# Minibinder mutations against a Micrococcales response regulator

The target is a response regulator transcription factor from Micrococcales, or possibly one domain of it.

Target sequence: MARSRFRWAQALLGAGDRNAAEIEAAQALEEAEAMGAAPLAEAVRALGRRGRLDLPGVRRSTTAVLTEREEEVLLLVAQGLTNRQIGERLFISGKTVSVHVSNVLAKLGASGRAEAVSLAHQRGLLEV

The starting design is a minibinder of 66 residues in three helices: SDEDEEARRIRKGVIRIFRRVLREAGRGMSPEEIFREFKRQVNKYLNEDLEEEDVRDFFNGAARRQ

In silico complex, binder last:
């Protein structure tokens, strides 16, 4: 129920129907909280922030959060590895890495790899 | 760079797949069916057998662009 509504909200947001996505996401959040599904509730909140949805009890955020895989990719980009080399490390193709890199660039608002690394340092996204 | 430009081109292909799947879905597909079809088409496009987490990242990334 809540999981299916979450995925439907994602699809509706992708189709440009923000009002419908907001309704579905609000219901998904209520259901996830009612059954104590904290990871799902947080995923719905994150969707609301990314999609600029007005969800009950959720403040809107303009800052994108990198996923675990995106963090791995960013760290390797910061080490100067090419997409091919990153793919070799992560056992995925260079094309797959390219999609992750492009999503990281978009989330950081970076025009390219060099700016992404600079912004990541400024924002404390790189681990020691 | 050529690598960055290629990366943008490949991502645009993934976004086009997302839009096509949603357009073809109409009212007849559940969100789960939409995700599964997206996964199938992205794997074919990238010539991969992606883990669900990677597909989910790509799906959510494409949805964010809408």
């Amino acid at each position: 129920m809540a999981r299916s509504r979450f995925r439907w909200a994602q699809a509706l947001l992708g189709a440009g129907d923000r009002n419908a996505a907001e309704i579905e996401a609000a219901q998904a959040l209520e259901e996830a909280e009612a059954m104590g599904a904290a990871p799902l509730a947080e995923a719905v909140r994150a969707l609301g922030r990314r999609g600029r949805l007005d969800l009950p009890g959720v403040r809107r955020s303009t800052t994108a959060v990198l996923t675990e895989r995106e963090e791995e990719v960013l760290l390797l980009v910061a080490q100067g590895l090419t997409n091919r080399q990153i793919g070799e490390r992560l056992f995925i193709s260079g094309k797959t890495v390219s999609v992750h890199v492009s999503n990281v660039l978009a989330k950081l608002g970076a025009s390219g790899r060099a700016e992404a690394v600079s912004l990541a340092h400024q924002r404390g996204l790189l681990e020691v | 760079s050529d690598e960055d430009e290629e990366a943008r081109r490949i991502r645009k292909g993934v976004i086009r797949i997302f839009r096509r799947v949603l357009r073809e879905a109409g009212r007849g597909m559940s969100p789960e069916e939409i995700f599964r079809e997206f996964k199938r088409q992205v794997n074919k496009y990238l010539n991969e057998d992606l883990e669900e987490e990677d597909v989910r990242d790509f799906f959510n990334g494409a949805a964010r662009r809408q």

The site is mostly helical. It centers on the target's stretch from Lys95 to Lys107, where Val99 lies among polar side chains such as Thr96, Ser98, His100 and Ser102. Charged target residues, including Arg69, Glu70 and Arg113, border it.

All structures and binding effects here come from computation, with nothing measured. Each candidate mutates the binder and is compared with the reference, the best design up to that point.

## Y45W

If Y45W is tested, it should come out behind the reference. Tyr45, in the binder's helix 2, only grazes target Lys95, and tryptophan finds no lasting partner. Binder Leu46 gains a backbone hydrogen bond to Lys95, but binder Glu48 loses its bond to the backbone of target Ser93. The larger ring may disturb its neighbors.

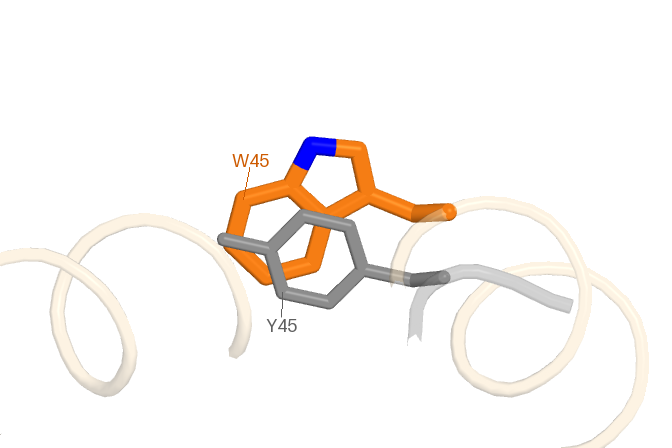
Y45W, with no target residue near enough to draw; close-ups show the old side chain in gray, the new in orange and target residues in blue. Each close-up shows one of several predicted models, with close polar atoms joined by dashes; only those that persist from model to model count as bonds in the text.

## D4S+I10Y

Relative to the reference, D4S+I10Y is predicted to bind much worse. In helix 1, Asp4 rests against target Arg113 and Ile10 against target Lys95, but the candidate has no reliable modelled placement. Serine removes a negative charge beside arginine, and tyrosine may crowd the helix contact. Either could be responsible.

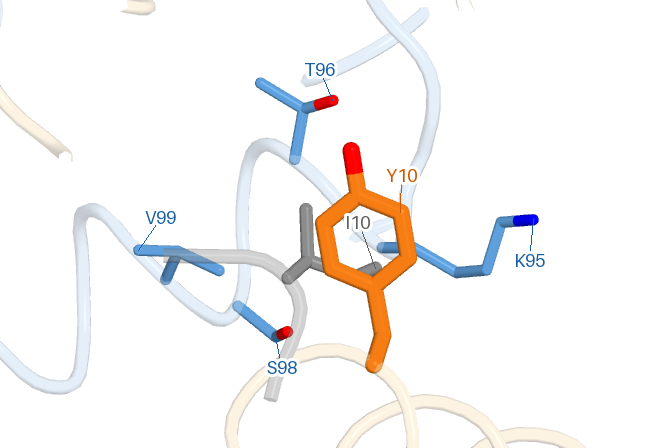
I10Y with target Lys95, Thr96, Ser98 and Val99.

## D57S

On this prediction, D57S would make binding weaker. Asp57, in helix 3, hydrogen bonds to target Thr67 and lies against Thr67 and His100, although it is near the like charge of target Glu70. Serine hydrogen bonds to Glu70 and gives up the rest, which seems to cost more than relieving the repulsion gains.

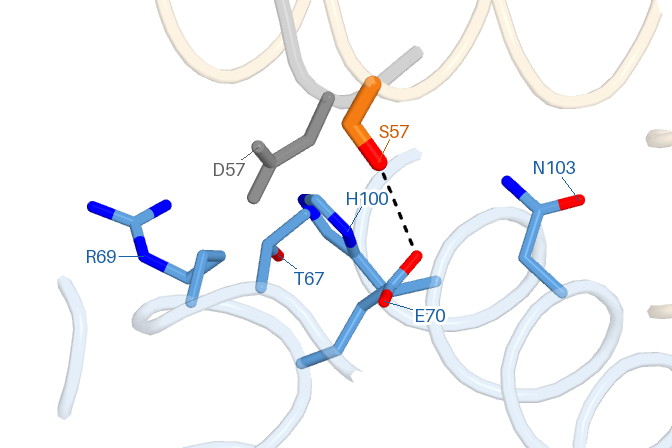
D57S with target Thr67, Arg69, Glu70, His100 and Asn103.

## P31W+L50Y

If P31W+L50Y is tested, it should fall far behind the reference. Pro31 in helix 2 touches target Arg7, and Leu50 in the following loop covers target Thr96. With aromatic rings at both positions, no convincing complex emerges. The bulk may not fit, or losing proline may alter the binder's shape.

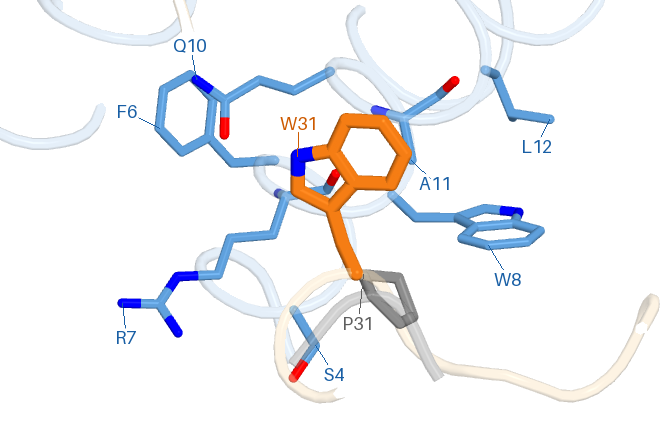
P31W, overlaid on the reference pose, with target residues including Phe6, Arg7, Trp8 and Gln10.

## F18M+F58V

Relative to the reference, F18M+F58V is expected to bind worse. Phe58 in helix 3 spans target Thr96, Val99 and His100, whereas valine reaches only Val99. In helix 1, Met18 loses the contact Phe18 makes with target Gly14. The binder shifts, and its Ile10 and Val14 leave target Lys95 and Val99, respectively. Reduced nonpolar coverage is a plausible cause, though neither mutation is isolated.

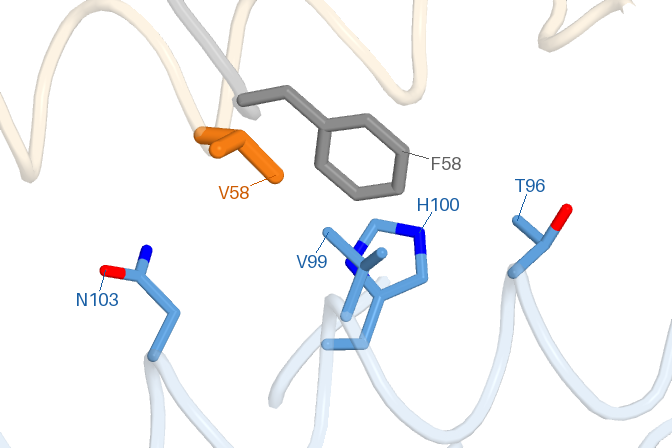
F58V with target Thr96, Val99, His100 and Asn103.

## G26A+N60E

On this prediction, G26A+N60E would make binding stronger. Asn60 in helix 3 only brushes target Arg50, while glutamate, longer and negatively charged, forms salt bridges with target Arg50 and Lys107. Loop position 26 has no steady target contact as either residue. The charge pairing is the visible explanation, but alanine could also help by stiffening the loop. Both mutations enter the reference.

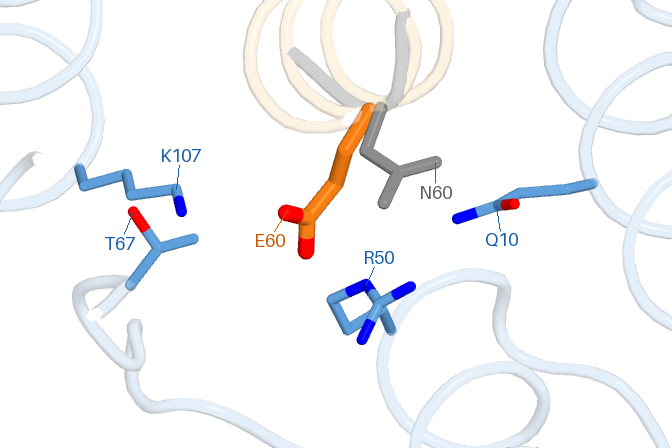
N60E with target Gln10, Arg50, Thr67 and Lys107.

## I34V+D57E

If I34V+D57E is tested, it should finish well behind the reference. Valine in helix 2 loses Ile34's faint contact with target Trp8. Glu57 gives up the hydrogen bond to target Thr67, stays near Glu70 and pairs with Lys107. As the pose shifts, binder Glu60 loses that same lysine, and binder Asp54 loses its hydrogen bond to target His100. The new salt bridge may simply displace an existing one.

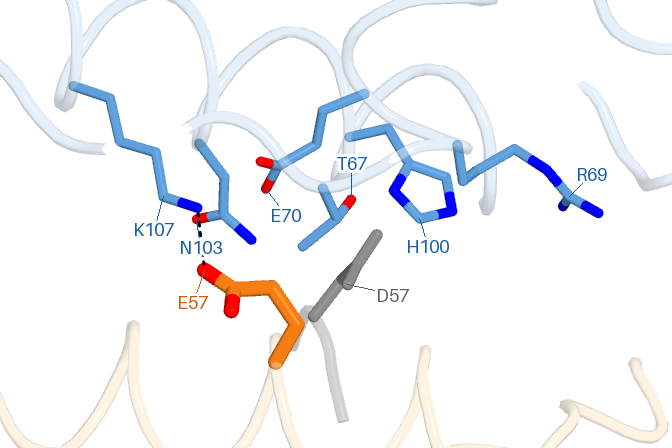
D57E with target Thr67, Arg69, Glu70, His100, Asn103 and Lys107.

## L46E+E48P+D54E

Relative to the reference, L46E+E48P+D54E is predicted to bind far worse. Leu46 in helix 2 skims target Lys95, Glu48 in the loop hydrogen bonds to target Ser93, and Asp54 in helix 3 engages target Arg69 and His100. The candidate cannot be placed with confidence. Proline cannot reproduce Glu48's side-chain bond, and a longer acid at 54 may overshoot its partners, but the effects cannot be separated.

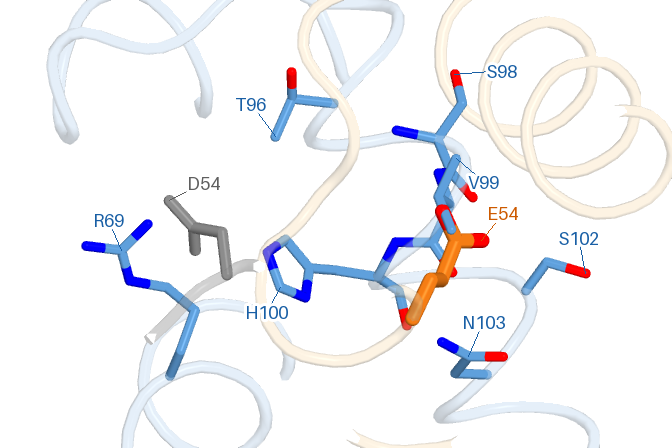
D54E, overlaid on the reference pose, with target residues including Arg69, Thr96, Val99 and His100.

## D57S

On this prediction, D57S would make binding much weaker in the reference that carries G26A+N60E. Serine again trades target Thr67 and His100 for a hydrogen bond to Glu70. Binder Ile10 gains contact with target Val99, but binder Glu3 lets go of target Asn83, suggesting that the disturbance reaches across the interface.

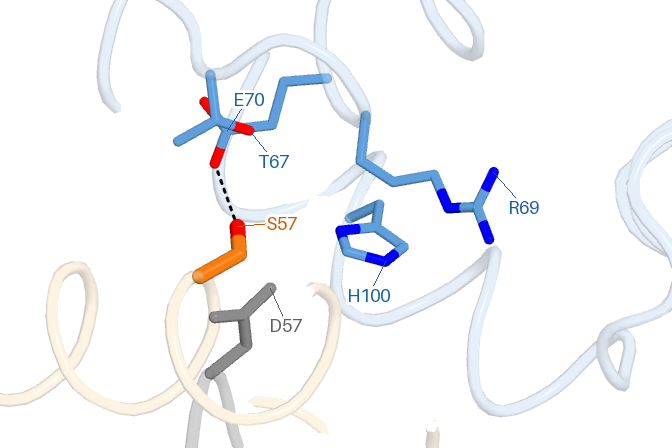
D57S with target Thr67, Arg69, Glu70 and His100.

## E3D+F18Y+V42L

If E3D+F18Y+V42L is tested, it should trail the reference by a wide margin. In helix 1, Asp3 keeps Glu3's links to target Asn83 and Arg113, while Tyr18 loses a marginal contact with target Gly14. Position 42 in helix 2 has no steady target contact either way. The pose moves, separating binder Pro31 from target Trp8 and binder Glu60 from target Lys107. The mutated residues' own contacts explain little of this.

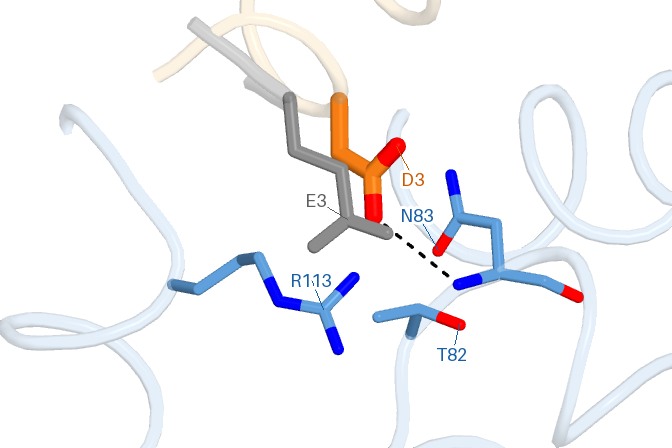
E3D with target Thr82, Asn83 and Arg113.

## A7V

Relative to the reference, A7V is predicted to bind better. Ala7 in helix 1 touches target Ser98, and valine extends that contact to Val101 and Ser102. Its extra methyl groups appear to fill spare room along the target helix. The binder resettles, bringing its Ile10 onto target Ser98 and its Leu46 onto target Val99, although its Arg11 loses a hydrogen bond to target Asn103. A7V joins the reference.

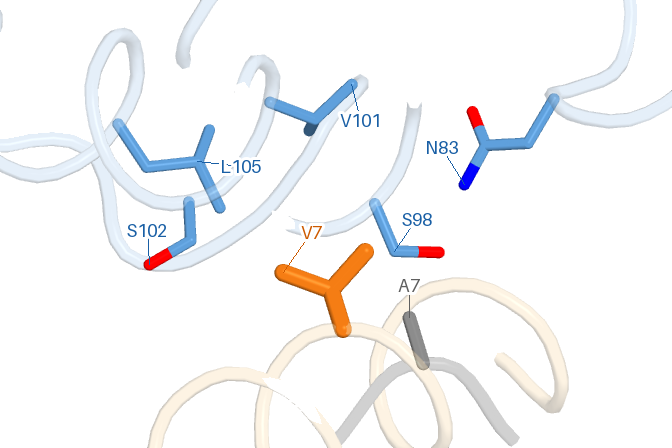
A7V with target Asn83, Ser98, Val101, Ser102 and Leu105.

## R56H

On this prediction, R56H would weaken binding greatly. Arg56 in helix 3 has no steady target contact, yet the histidine candidate yields no dependable pose. The contacts do not explain this; arginine may support the binder's own helix or charge balance.

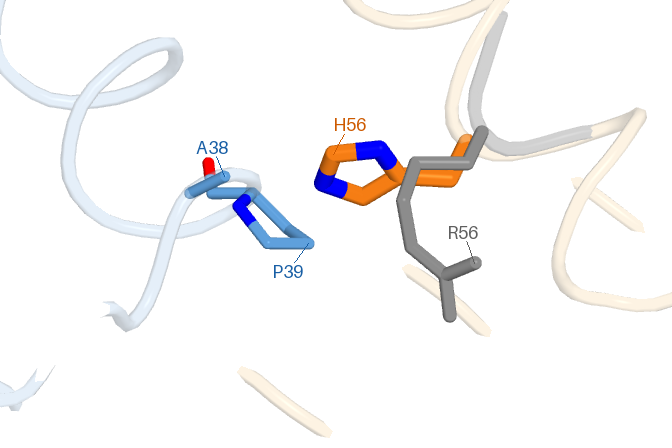
R56H, overlaid on the reference pose, with target Ala38 and Pro39.

## Y45W

If Y45W is tested with A7V in place, it should come out far behind the reference. Tyr45 still only grazes target Lys95, but with tryptophan the complex is no longer modelled reliably. A light contact evidently need not mean room for a larger ring.

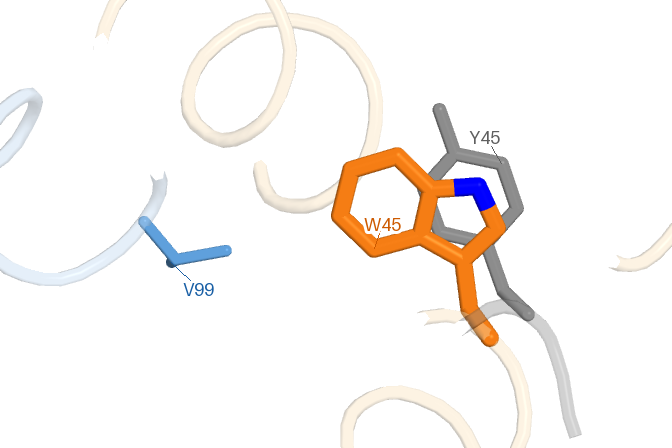
Y45W, overlaid on the reference pose, with target Val99.

## I10V+K12R+R65Q

Relative to the reference, I10V+K12R+R65Q is expected to bind better. Val10 keeps Ile10's contacts with target Lys95 and Ser98 and adds Val99. Position 12, also in helix 1, stays off the target, and Gln65 in helix 3 drops Arg65's hydrogen bonds to target Ser102 and Asn103.

In the adjusted pose, binder Arg11 regains Asn103 and binder Tyr45 gains a backbone hydrogen bond to Lys95. The smaller valine may let helix 1 sit closer, or removing Arg65 may free Asn103. All three mutations are carried forward, with none credited alone.

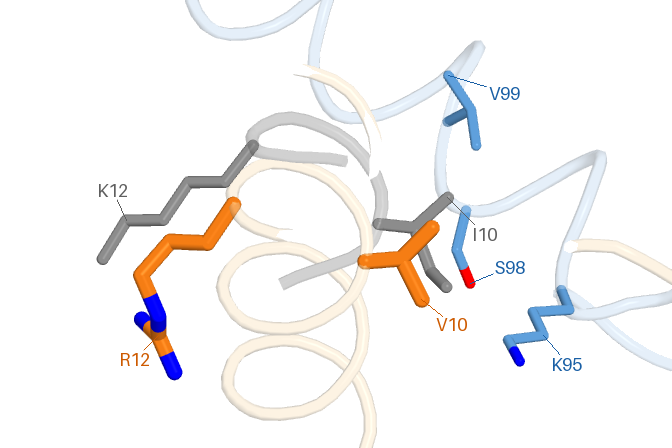
I10V and K12R with target Lys95, Ser98 and Val99.

## R56M+F58L

On this prediction, R56M+F58L would make binding far weaker. Methionine removes Arg56's like-charge approach to target Arg7 and settles against target Ala38, Pro39 and Glu42. Leu58 keeps target Val99 but loses Phe58's reach to Thr96 and His100. The binder moves, and its Arg11 parts from target Asn103. The new peripheral contacts apparently do not make up for the central losses.

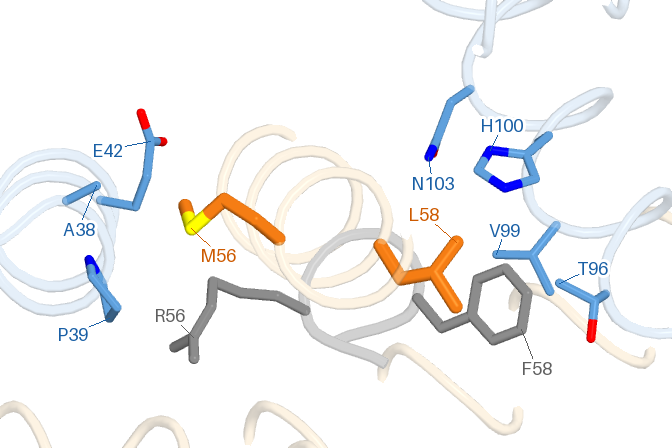
F58L and R56M with target Ala38, Pro39, Glu42, Thr96, Val99, His100 and Asn103.

## E3D+F18Y+F58L

If E3D+F18Y+F58L is tested, it should land far behind the reference. The shorter Asp3 holds target Thr82 and Asn83 but loses the salt bridge to Arg113. Tyr18 loses a slight contact with target Ala15, and Leu58 again reaches only target Val99. In the shifted pose, binder Tyr45 also leaves target Lys95. Any of the three mutations could contribute.

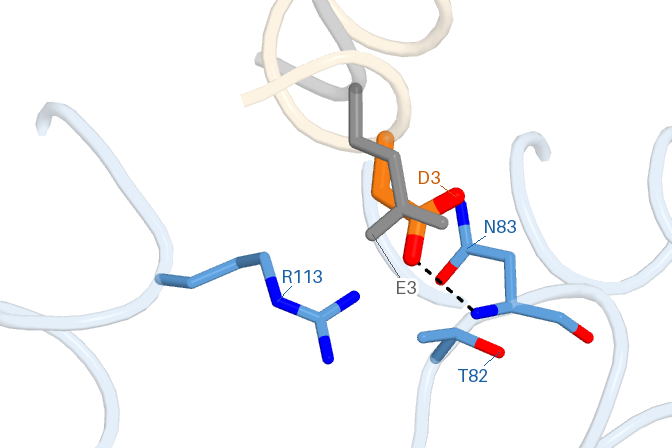
E3D with target Thr82, Asn83 and Arg113.

## R56M

Relative to the reference, R56M alone is predicted to bind much worse. Methionine removes the positive charge near target Arg7 but makes only a glancing contact with target Gln10. The pose changes, and binder Glu3 leaves target Thr82 and Asn83. As with histidine, the result suggests an indirect role for Arg56 that its target contacts do not reveal.

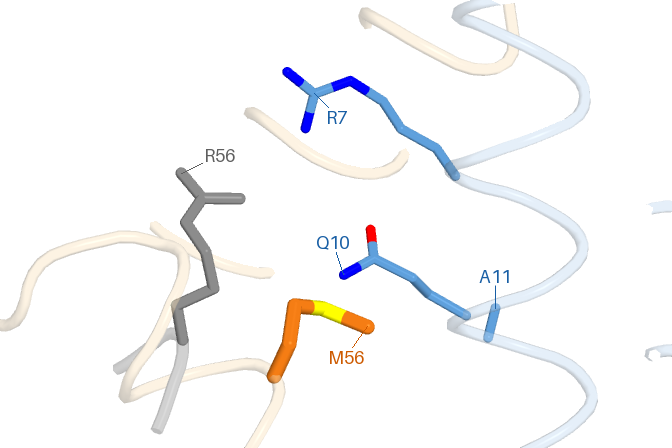
R56M with target Arg7, Gln10 and Ala11.

## Y45W

On this prediction, Y45W would make binding far weaker. In the current reference, Tyr45 lies against target Lys95 and hydrogen bonds to it through the backbone. Tryptophan has the same backbone, yet gives no trustworthy pose, which points to the size or shape of its ring.

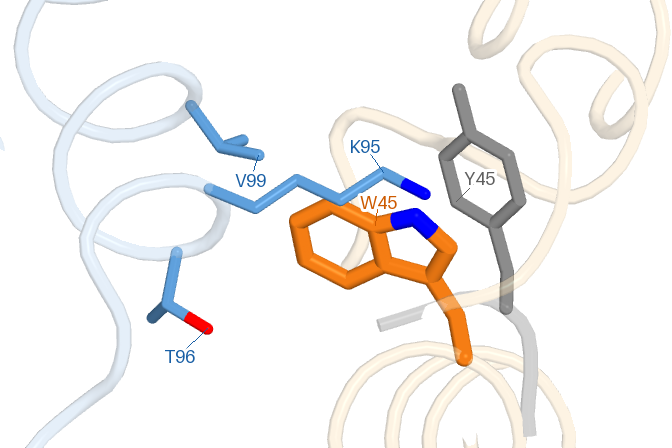
Y45W, overlaid on the reference pose, with target Lys95, Thr96 and Val99.

## R11T+D57S

If R11T+D57S is tested, it should come out about level with the reference. Thr11 in helix 1 stays against target Ser102 and hydrogen bonds to it in place of Asn103. Ser57 loses target Thr67, keeps its backbone bond to Asn103 and adds hydrogen bonds to Glu70 and Asn103. The pose shifts, and binder Glu3 loses its salt bridge to target Arg113.

Serine may be tolerated here because it takes over Asn103 from Arg11, although the reference has also changed since D57S was tried alone. Neither mutation is kept.

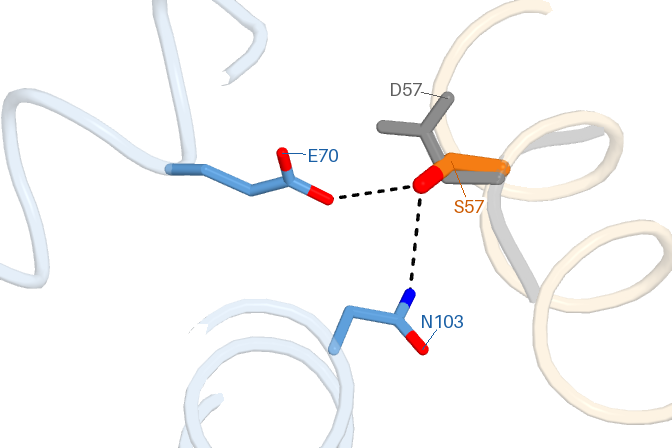
D57S with target Glu70 and Asn103, the reference binder overlaid on the new pose.

## The final design

The best design carries A7V+I10V+K12R+G26A+N60E+R65Q. It has a confidently modelled interface and is predicted to bind far better than the starting design.

Final sequence: SDEDEEVRRVRRGVIRIFRRVLREAARGMSPEEIFREFKRQVNKYLNEDLEEEDVRDFFEGAARQQ

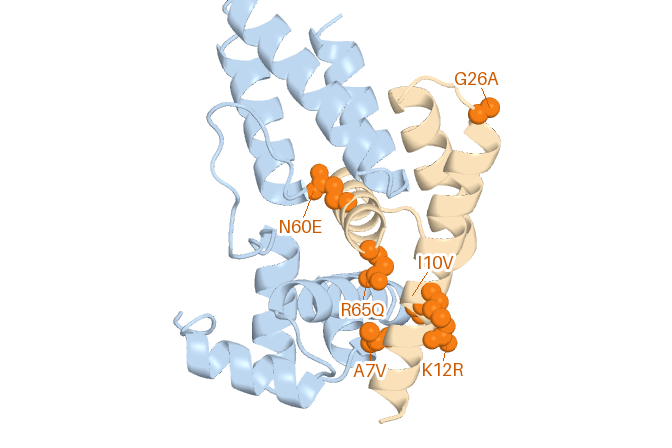
The whole final complex, with the target in pale blue, the binder in pale orange and the side chains that differ from the start as orange spheres.

## What the target wants

The predictions favor close nonpolar packing along the target helix from Lys95 to Ser102. Binder Val7, Val10 and Val14 supply compact side chains, with Val7 the only gain shown in isolation. Binder Leu46 and Leu50 add coverage around target Thr96, and Phe58 spans Thr96, Val99 and His100. Every candidate with a smaller residue at 58 fares worse, though always alongside other mutations.

Around that patch, the models favor polar side chains of the right reach. Binder Glu3 meets target Asn83 and Arg113, Glu48 meets Ser93, Asp54 meets Arg69 and His100, and Arg11 meets Asn103. Binder Asp57 holds target Thr67, and serine matches it only in the candidate that also has Thr11. Glu60 arrives with a predicted gain, but its salt bridges are not among the final model's steady contacts.

The predictions argue against tryptophan at binder position 45 and histidine or methionine at 56, and less directly against aromatic bulk at 10, 31 and 50. They also caution against removing a charge merely because a like charge is nearby, since the final design keeps both Arg56 and Asp57.